# Fitting a nanobody to an aromatic patch on NatR

An oily protein surface edged with charges poses a double problem: a binder must cover the nonpolar side chains without stranding polar groups away from water. This site on the LytTR-type domain of Bacillus subtilis NatR sets phenylalanines, tyrosines and aliphatic residues among lysines and acids.

Target sequence: ILIKQKSEMHVLQKKDIIFAERTGRSTTIVTTAEEVQTYQTLNDIKGDLPEKDFLRSHRSFIINIHYIKHFSAYTKHSFTVSFEGTSKKAMITKQQLDYFQNYYF

Starting nanobody: DVQLVESGGGLVQAGGSLRLSCAASGFTFDAFFEYWGRQAPGKGREWVSGIIVISDSIAYAKSVKGRFTISRDNAKNTLYLQMNNLKPEDTALYYCARADSRNIRKKYWGQGTQVTVSS

Modelled complex:
């Protein structure tokens, strides 16, 4: 996958991507080795990723299902997502967690 | 050691019903997901129905919705699949599976129980 940064392109291996987070005008892609920032939206990035391996878990997150370790309750409608390969966490809505079991088991 | 043992499969005529059971033993952690899958000859695995244990959320594959019902008996640590109005295309090896609440990438499967639906 090619990640667009201002004046250059960054090549990331899809298998190494753990999750992506949108914060304001920036998207951070967390991999097993590095973090890469881009102005591309989560919609742009999701379009380049295999649907069977990546889930739009939350309006601000895309997660790789193969790195999920466990989920922890956060609110009645959301959970935190813990991963192998990073101490950083993402979020998943209850609706997307229901969808997750349908798609990836 | 951990075990998942399916039972209740068999030969049934189209339109008939079967109830599958999956007995779980030896698990030291709670399940996060409990589900049924199936595999027809010459086809890949298909997810059929599942439960997210902590939220009691239940989901079904489109192909079985309205015909199949998943349930749990917590006291017996047993997962069930009630299958009604069976069709020949439901013929498959049915297996239960469970994902560990502490690491959902640790998945456990049973050996499966055969369901054969004759026309």

Structures and outcomes were computed, not measured, with shifts in binding reflecting how a structure prediction model rated each interface. Numbering is sequential along each chain rather than following an antibody scheme. Residues belong to the binder unless identified as the target's.

## The aromatic patch and its polar rim

The first step combined F33L and S55T. Phe33 in CDR1 had rested against target Phe71, Leu97, Phe100 and Gln101, while Ser55 in CDR2 grazed target Lys94. The result was a better predicted binder and became the running best. Leu33 met target Gln101 and Tyr104, and Thr55 lay against target Phe79 and Lys94 while hydrogen-bonding to target Asp98. Threonine's methyl and hydroxyl plausibly suited this mixed rim, though either change could have helped.

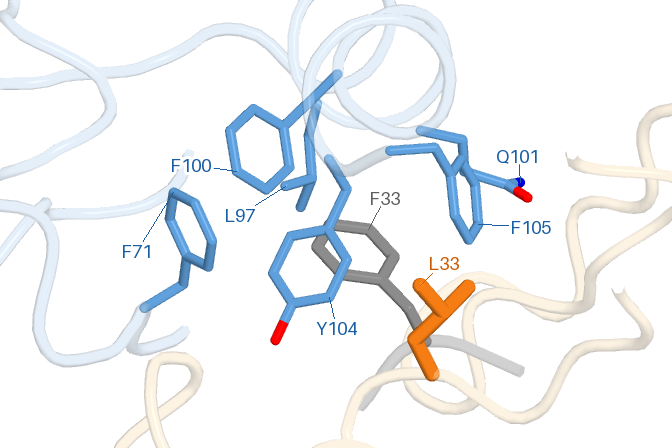
F33L near target Phe71, Gln101 and Tyr104, with the old side chain gray, the new one orange and target residues blue. Here and below, any dashes link polar atoms that lie close in one sampled model; only those that persist from model to model count as bonds in the text.

Next came I54L and K107R. Ile54 had contacted target Phe79 and Leu97, and Lys107 in CDR3 target Tyr104. Predicted binding was about the same, so neither was kept. Leu54 traded target Leu97 for target Phe71, and Arg107 hydrogen-bonded to target Tyr104. Losses elsewhere, including Ile104's contact with target Phe71, may have offset these gains.

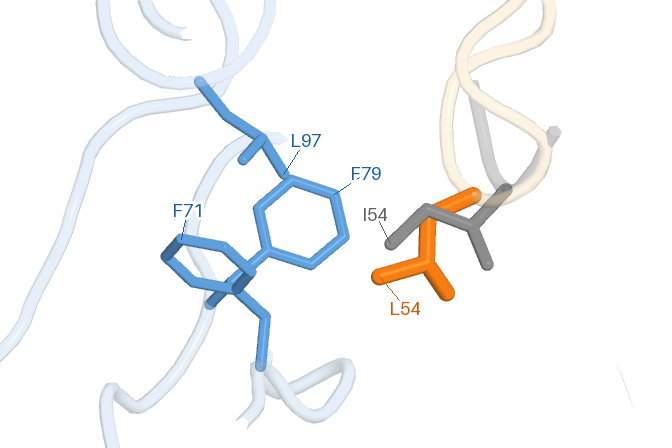
I54L beside target Phe71, Phe79 and Leu97.

L33H and S57R replaced the leucine against target Gln101 and Tyr104 and a serine hydrogen-bonded to target Asp98. This made a poorer predicted binder. His33 only skimmed the surface, and Arg57 touched target Asp98 without a hydrogen bond or salt bridge. Bringing opposite charges together apparently did not repay what was lost.

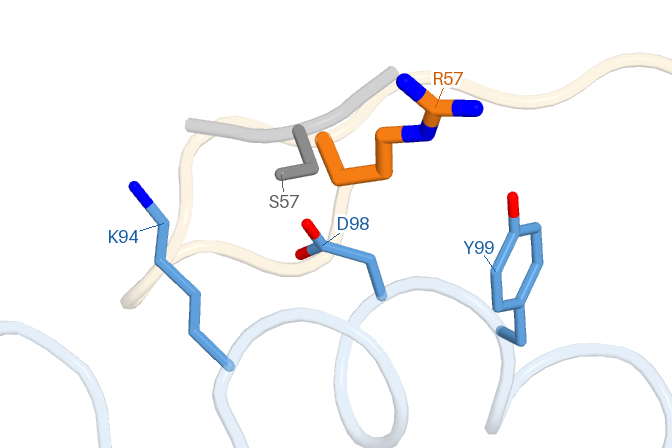
S57R near target Lys94, Asp98 and Tyr99.

F32M and N103H altered a ring lying on target Phe71, Leu97 and Phe100 and an asparagine against target Lys69. The variant was a far poorer predicted binder, with no reliable placement on the target. Flexible methionine may have been an inadequate substitute for a flat ring among aromatics, although N103H could have contributed.

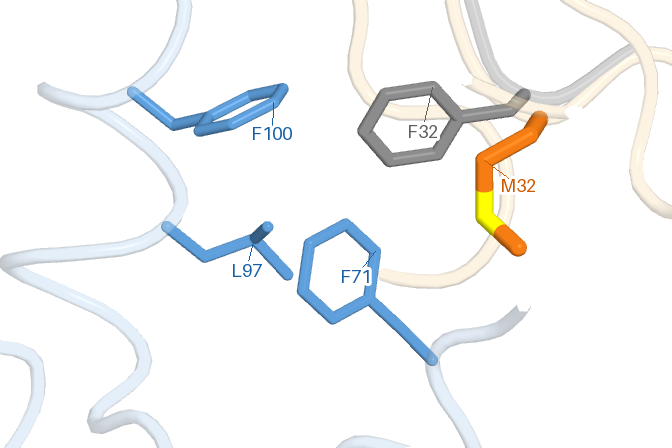
F32M among target Phe71, Leu97 and Phe100.

I52H was paired with A99T. Ile52 had touched target Asp98 and Gln101, and Ala99 target Tyr104. A much poorer predicted binder resulted. Its position was too uncertain for contacts to explain why, though a ring at position 52 might have crowded the rim.

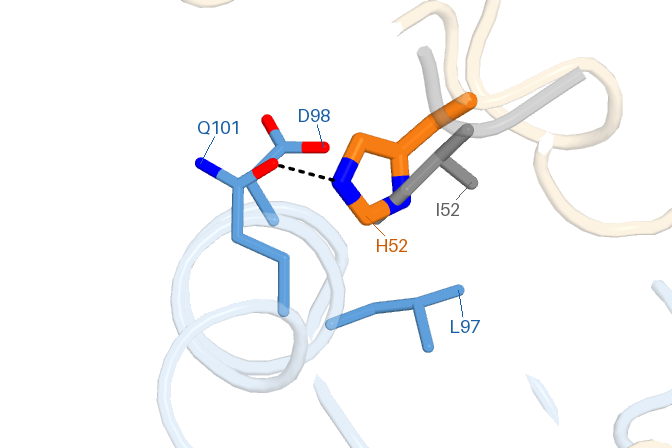
I52H near target Leu97, Asp98 and Gln101.

## Around the target's Tyr104 and Lys69

A99V and K107R changed two residues that both leaned on target Tyr104. Together they gave a better predicted binder, the new running best. Both retained that contact, and Arg107 added a hydrogen bond to the tyrosine's backbone. Since K107R had brought no gain alongside I54L, valine's extra nonpolar bulk may have mattered, alone or with arginine.

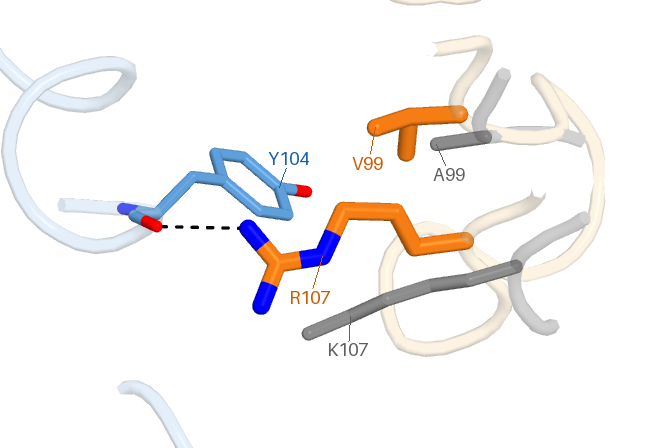
K107R and A99V around target Tyr104.

I54L returned, now with R102E. Ile54 lay against target Ser72 and Phe79, while Arg102 scarcely reached target Lys69 and His70. The design was neither a better nor a poorer predicted binder, and the running best stood. Leu54 added target Phe71, but Glu102 remained peripheral, probably too distant for the charge reversal to count.

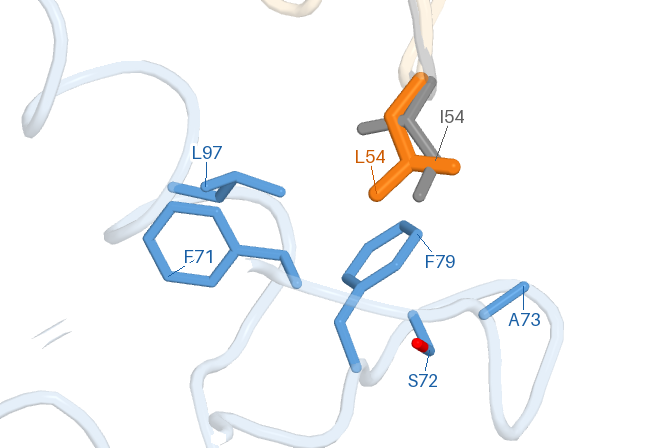
I54L beside target Phe71, Ser72 and Phe79.

L33F and G50N enlarged a leucine on target Tyr104 and a glycine just brushing target Gln101. The pair yielded a poorer predicted binder. Phe33 reached target Gln101, Tyr104 and Phe105, and Asn50 hydrogen-bonded to that glutamine, but Phe32 lost target Phe100. The added bulk may have disturbed neighbouring packing.

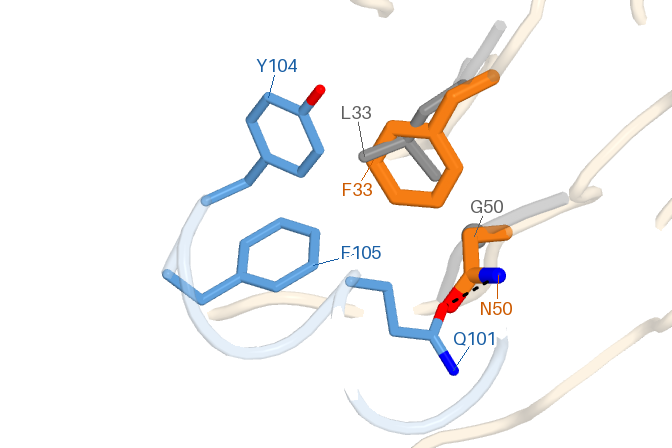
L33F and G50N near target Gln101, Tyr104 and Phe105.

N103E and R107I followed. Asn103 now only grazed target Lys69, whereas Arg107 held target Tyr104 through packing and a hydrogen bond. This was a poorer predicted binder. Glu103 formed no salt bridge, Ile107 kept only the packing, and Ile104 lost its backbone hydrogen bond with target Lys69. The missing hydrogen bonds were a likely cause.

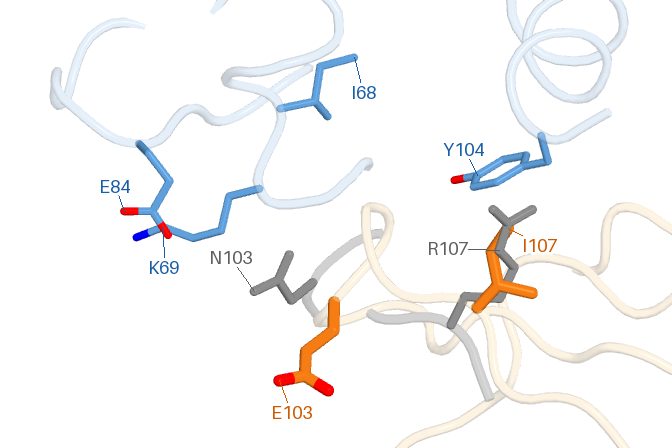
R107I and N103E with target Lys69, Glu84 and Tyr104.

T55N and I104L altered two well-connected residues. Thr55 had touched target Phe79, Lys94, Leu97 and Asp98. Ile104 had nestled against target Ile68, Phe71 and Phe100, its backbone hydrogen-bonded to target Lys69 and Tyr104. The outcome was a far poorer predicted binder that could not be placed with confidence. Both changes removed branching next to the backbone, which one or both sites may have needed.

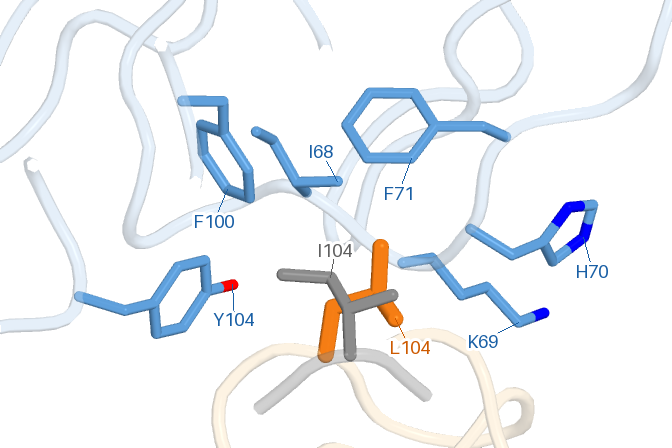
I104L among target Ile68, Lys69, Phe71 and Phe100.

## CDR1 and CDR2 near the target's Phe71

In the next step, I52N accompanied I54L. Ile52 had lain against target Asp98 and Gln101, and Ile54 against target Ser72 and Phe79. This proved a better predicted binder, and both changes were carried forward. Asn52 made only glancing contact, Leu54 covered target Phe71, Phe79 and Leu97, and Thr55 gained packing against target Asp98. Because earlier pairs containing I54L had been neutral, removing an oily group from the polar rim may have let the loop settle.

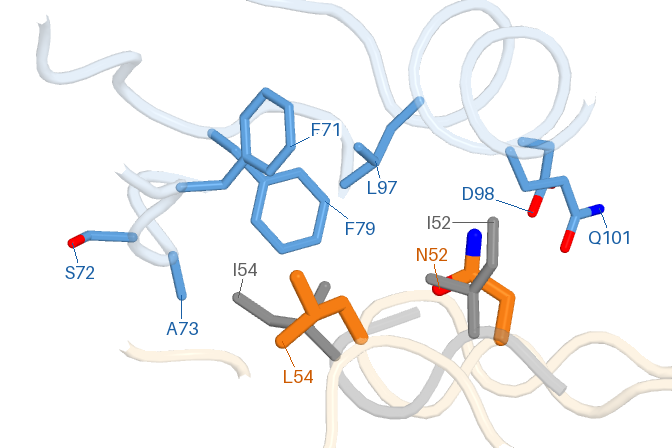
I54L and I52N near target Phe71, Phe79, Leu97 and Asp98.

F32M was then combined with V99W. Phe32 had spanned target Phe71, Leu97, Phe100 and Tyr104, and Val99 touched the same tyrosine. The variant was a much poorer predicted binder. Trp99 reached target Phe100 and Tyr104, but Met32 retained only target Phe100, and Leu33 and Ile104 lost their links to the tyrosine. Lost ring packing and crowding by tryptophan were both plausible causes.

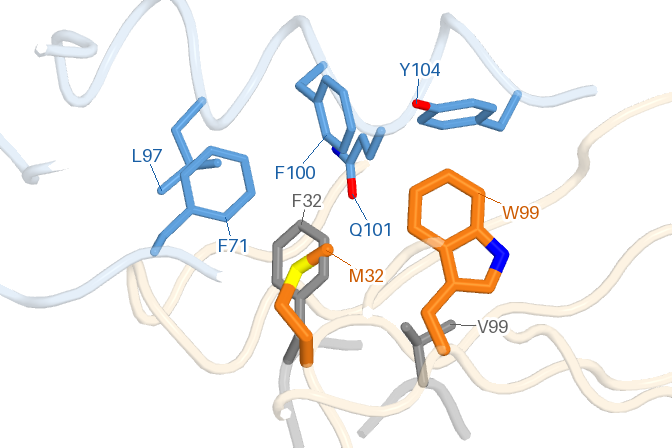
F32M and V99W near target Phe71, Phe100 and Tyr104.

Another step joined F32M to Y35V, replacing that same ring and a tyrosine on target Phe105. It produced a poorer predicted binder. Val35 preserved its contact, while Met32 touched only target Phe71. Every pair containing F32M had fared badly, suggesting a need for the ring, although the change was never tested alone.

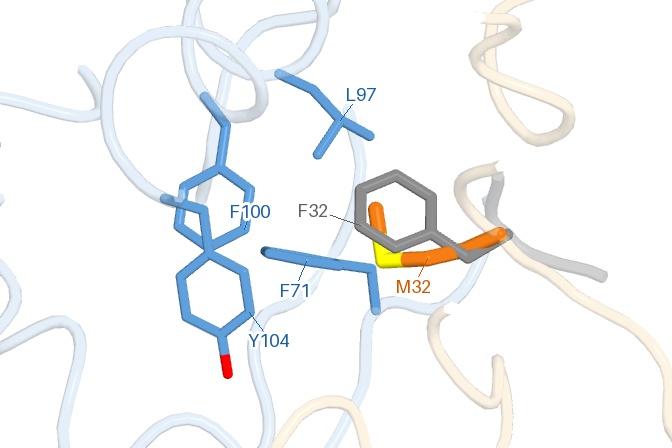
F32M beside target Phe71, Leu97, Phe100 and Tyr104.

## The nonpolar centre and its flanks

L33W and I104Y put large rings where Leu33 had met target Gln101 and Tyr104 and Ile104 had met target Ile68, Phe71 and Phe100. A far poorer predicted binder emerged, without a trustworthy bound arrangement. Either ring might have overfilled its space.

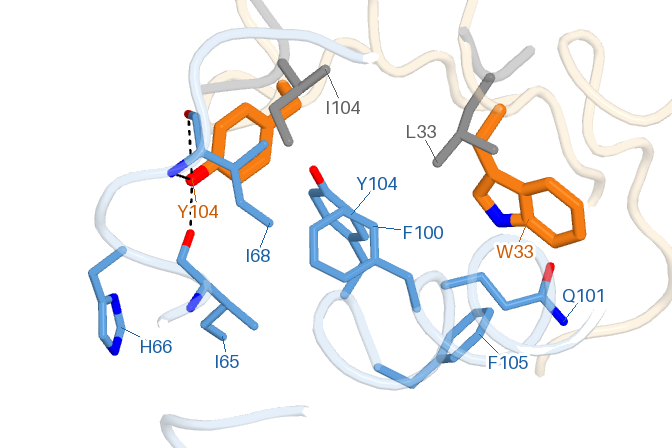
I104Y and L33W near target Ile68, Phe100, Gln101 and Tyr104.

T55S came with R102E. Thr55 had packed against target Phe79, Lys94, Leu97 and Asp98, while Arg102 hardly touched target Lys69 and His70. The design was a poorer predicted binder. Ser55 kept the hydrogen bond to target Asp98 but packed only against target Lys94. With Glu102 still peripheral, the missing methyl group was the likelier cause.

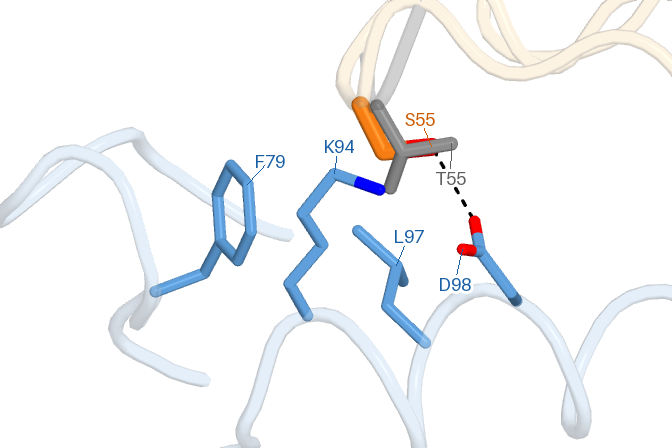
T55S beside target Phe79, Lys94, Leu97 and Asp98.

L33Y and R107Q replaced the leucine on target Gln101 and Tyr104 and the arginine bonded to that tyrosine's backbone. They made a much poorer predicted binder, whose docking was uncertain. Tyr33 may have been too large, or Gln107 too short to reach the backbone.

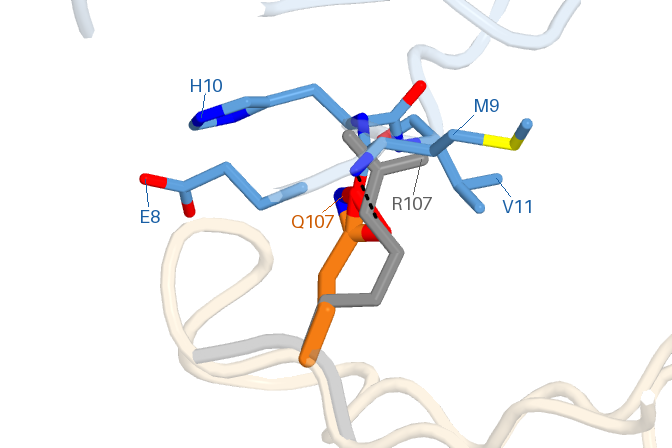
R107Q near target Glu8, Met9, His10 and Val11, with the old binder laid onto the new pose.

N52Y and I104Y changed an asparagine skimming target Leu97, Asp98 and Gln101 and the isoleucine against target Ile68, Phe71 and Phe100. The result was a far poorer predicted binder. No dependable contacts could be read, but crowding would fit the earlier results with rings at both positions.

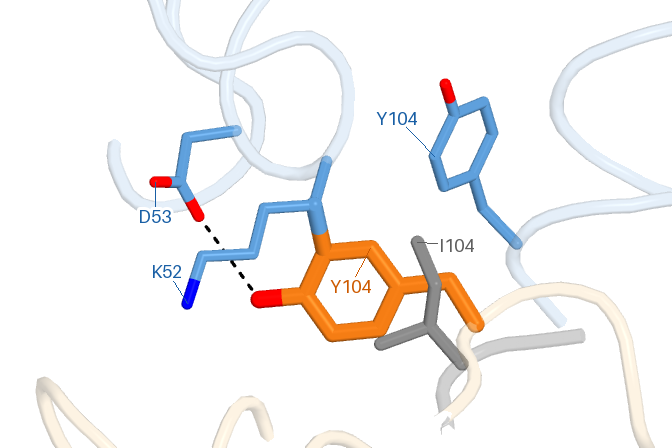
I104Y with target Lys52, Asp53 and Tyr104, the old binder superimposed on the new pose.

L54V and R102Q shortened the leucine covering target Phe71, Phe79 and Leu97 and neutralized the arginine near target Lys69 and His70. This gave a much poorer predicted binder with no convincing placement. Valine may have lacked the necessary reach, but contacts could not explain so large a drop.

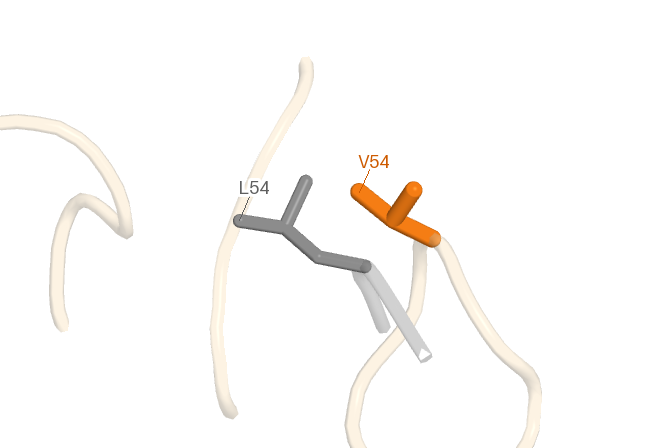
L54V with the old binder laid onto the new pose and no target residue close enough to draw.

## The interface as a whole

The best design carried F33L, I52N, I54L, S55T, A99V and K107R. It was a far better predicted binder than the start, although confidence in its modelled interface was only moderate.

Final sequence: DVQLVESGGGLVQAGGSLRLSCAASGFTFDAFLEYWGRQAPGKGREWVSGINVLTDSIAYAKSVKGRFTISRDNAKNTLYLQMNNLKPEDTALYYCARVDSRNIRKRYWGQGTQVTVSS

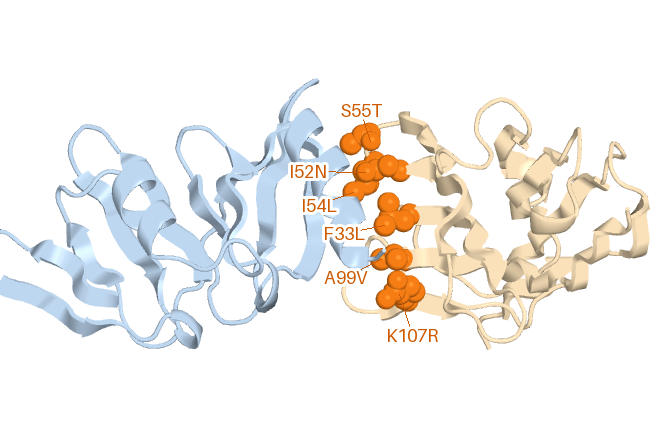
The final complex, with the target pale blue, the binder pale orange and side chains that differ from the start as orange spheres.

Because changes came in pairs, preferences at single positions remained inferences. The predictions favored a closely fitted nonpolar centre, with aromatic Phe32, branched Ile104 and Leu54 surrounding target Phe71. Modest aliphatic side chains at 33 and 99 suited target Tyr104, while Tyr35 and Trp47 covered target Phe105. At the rim, they favored hydrogen bonds from Thr55 and Ser57 to target Asp98, from Arg107 to the backbone of target Tyr104, and between the backbones of Ile104 and target Lys69, along with a small polar residue at 52.

The predictions argued against rings at 33, 52, 99 and 104, against removing the ring at 32, and against trimming 54 or 55. New charges aimed at the rim brought no evident benefit, so this target appeared to reward matching shape and well-placed hydrogen bonds above all.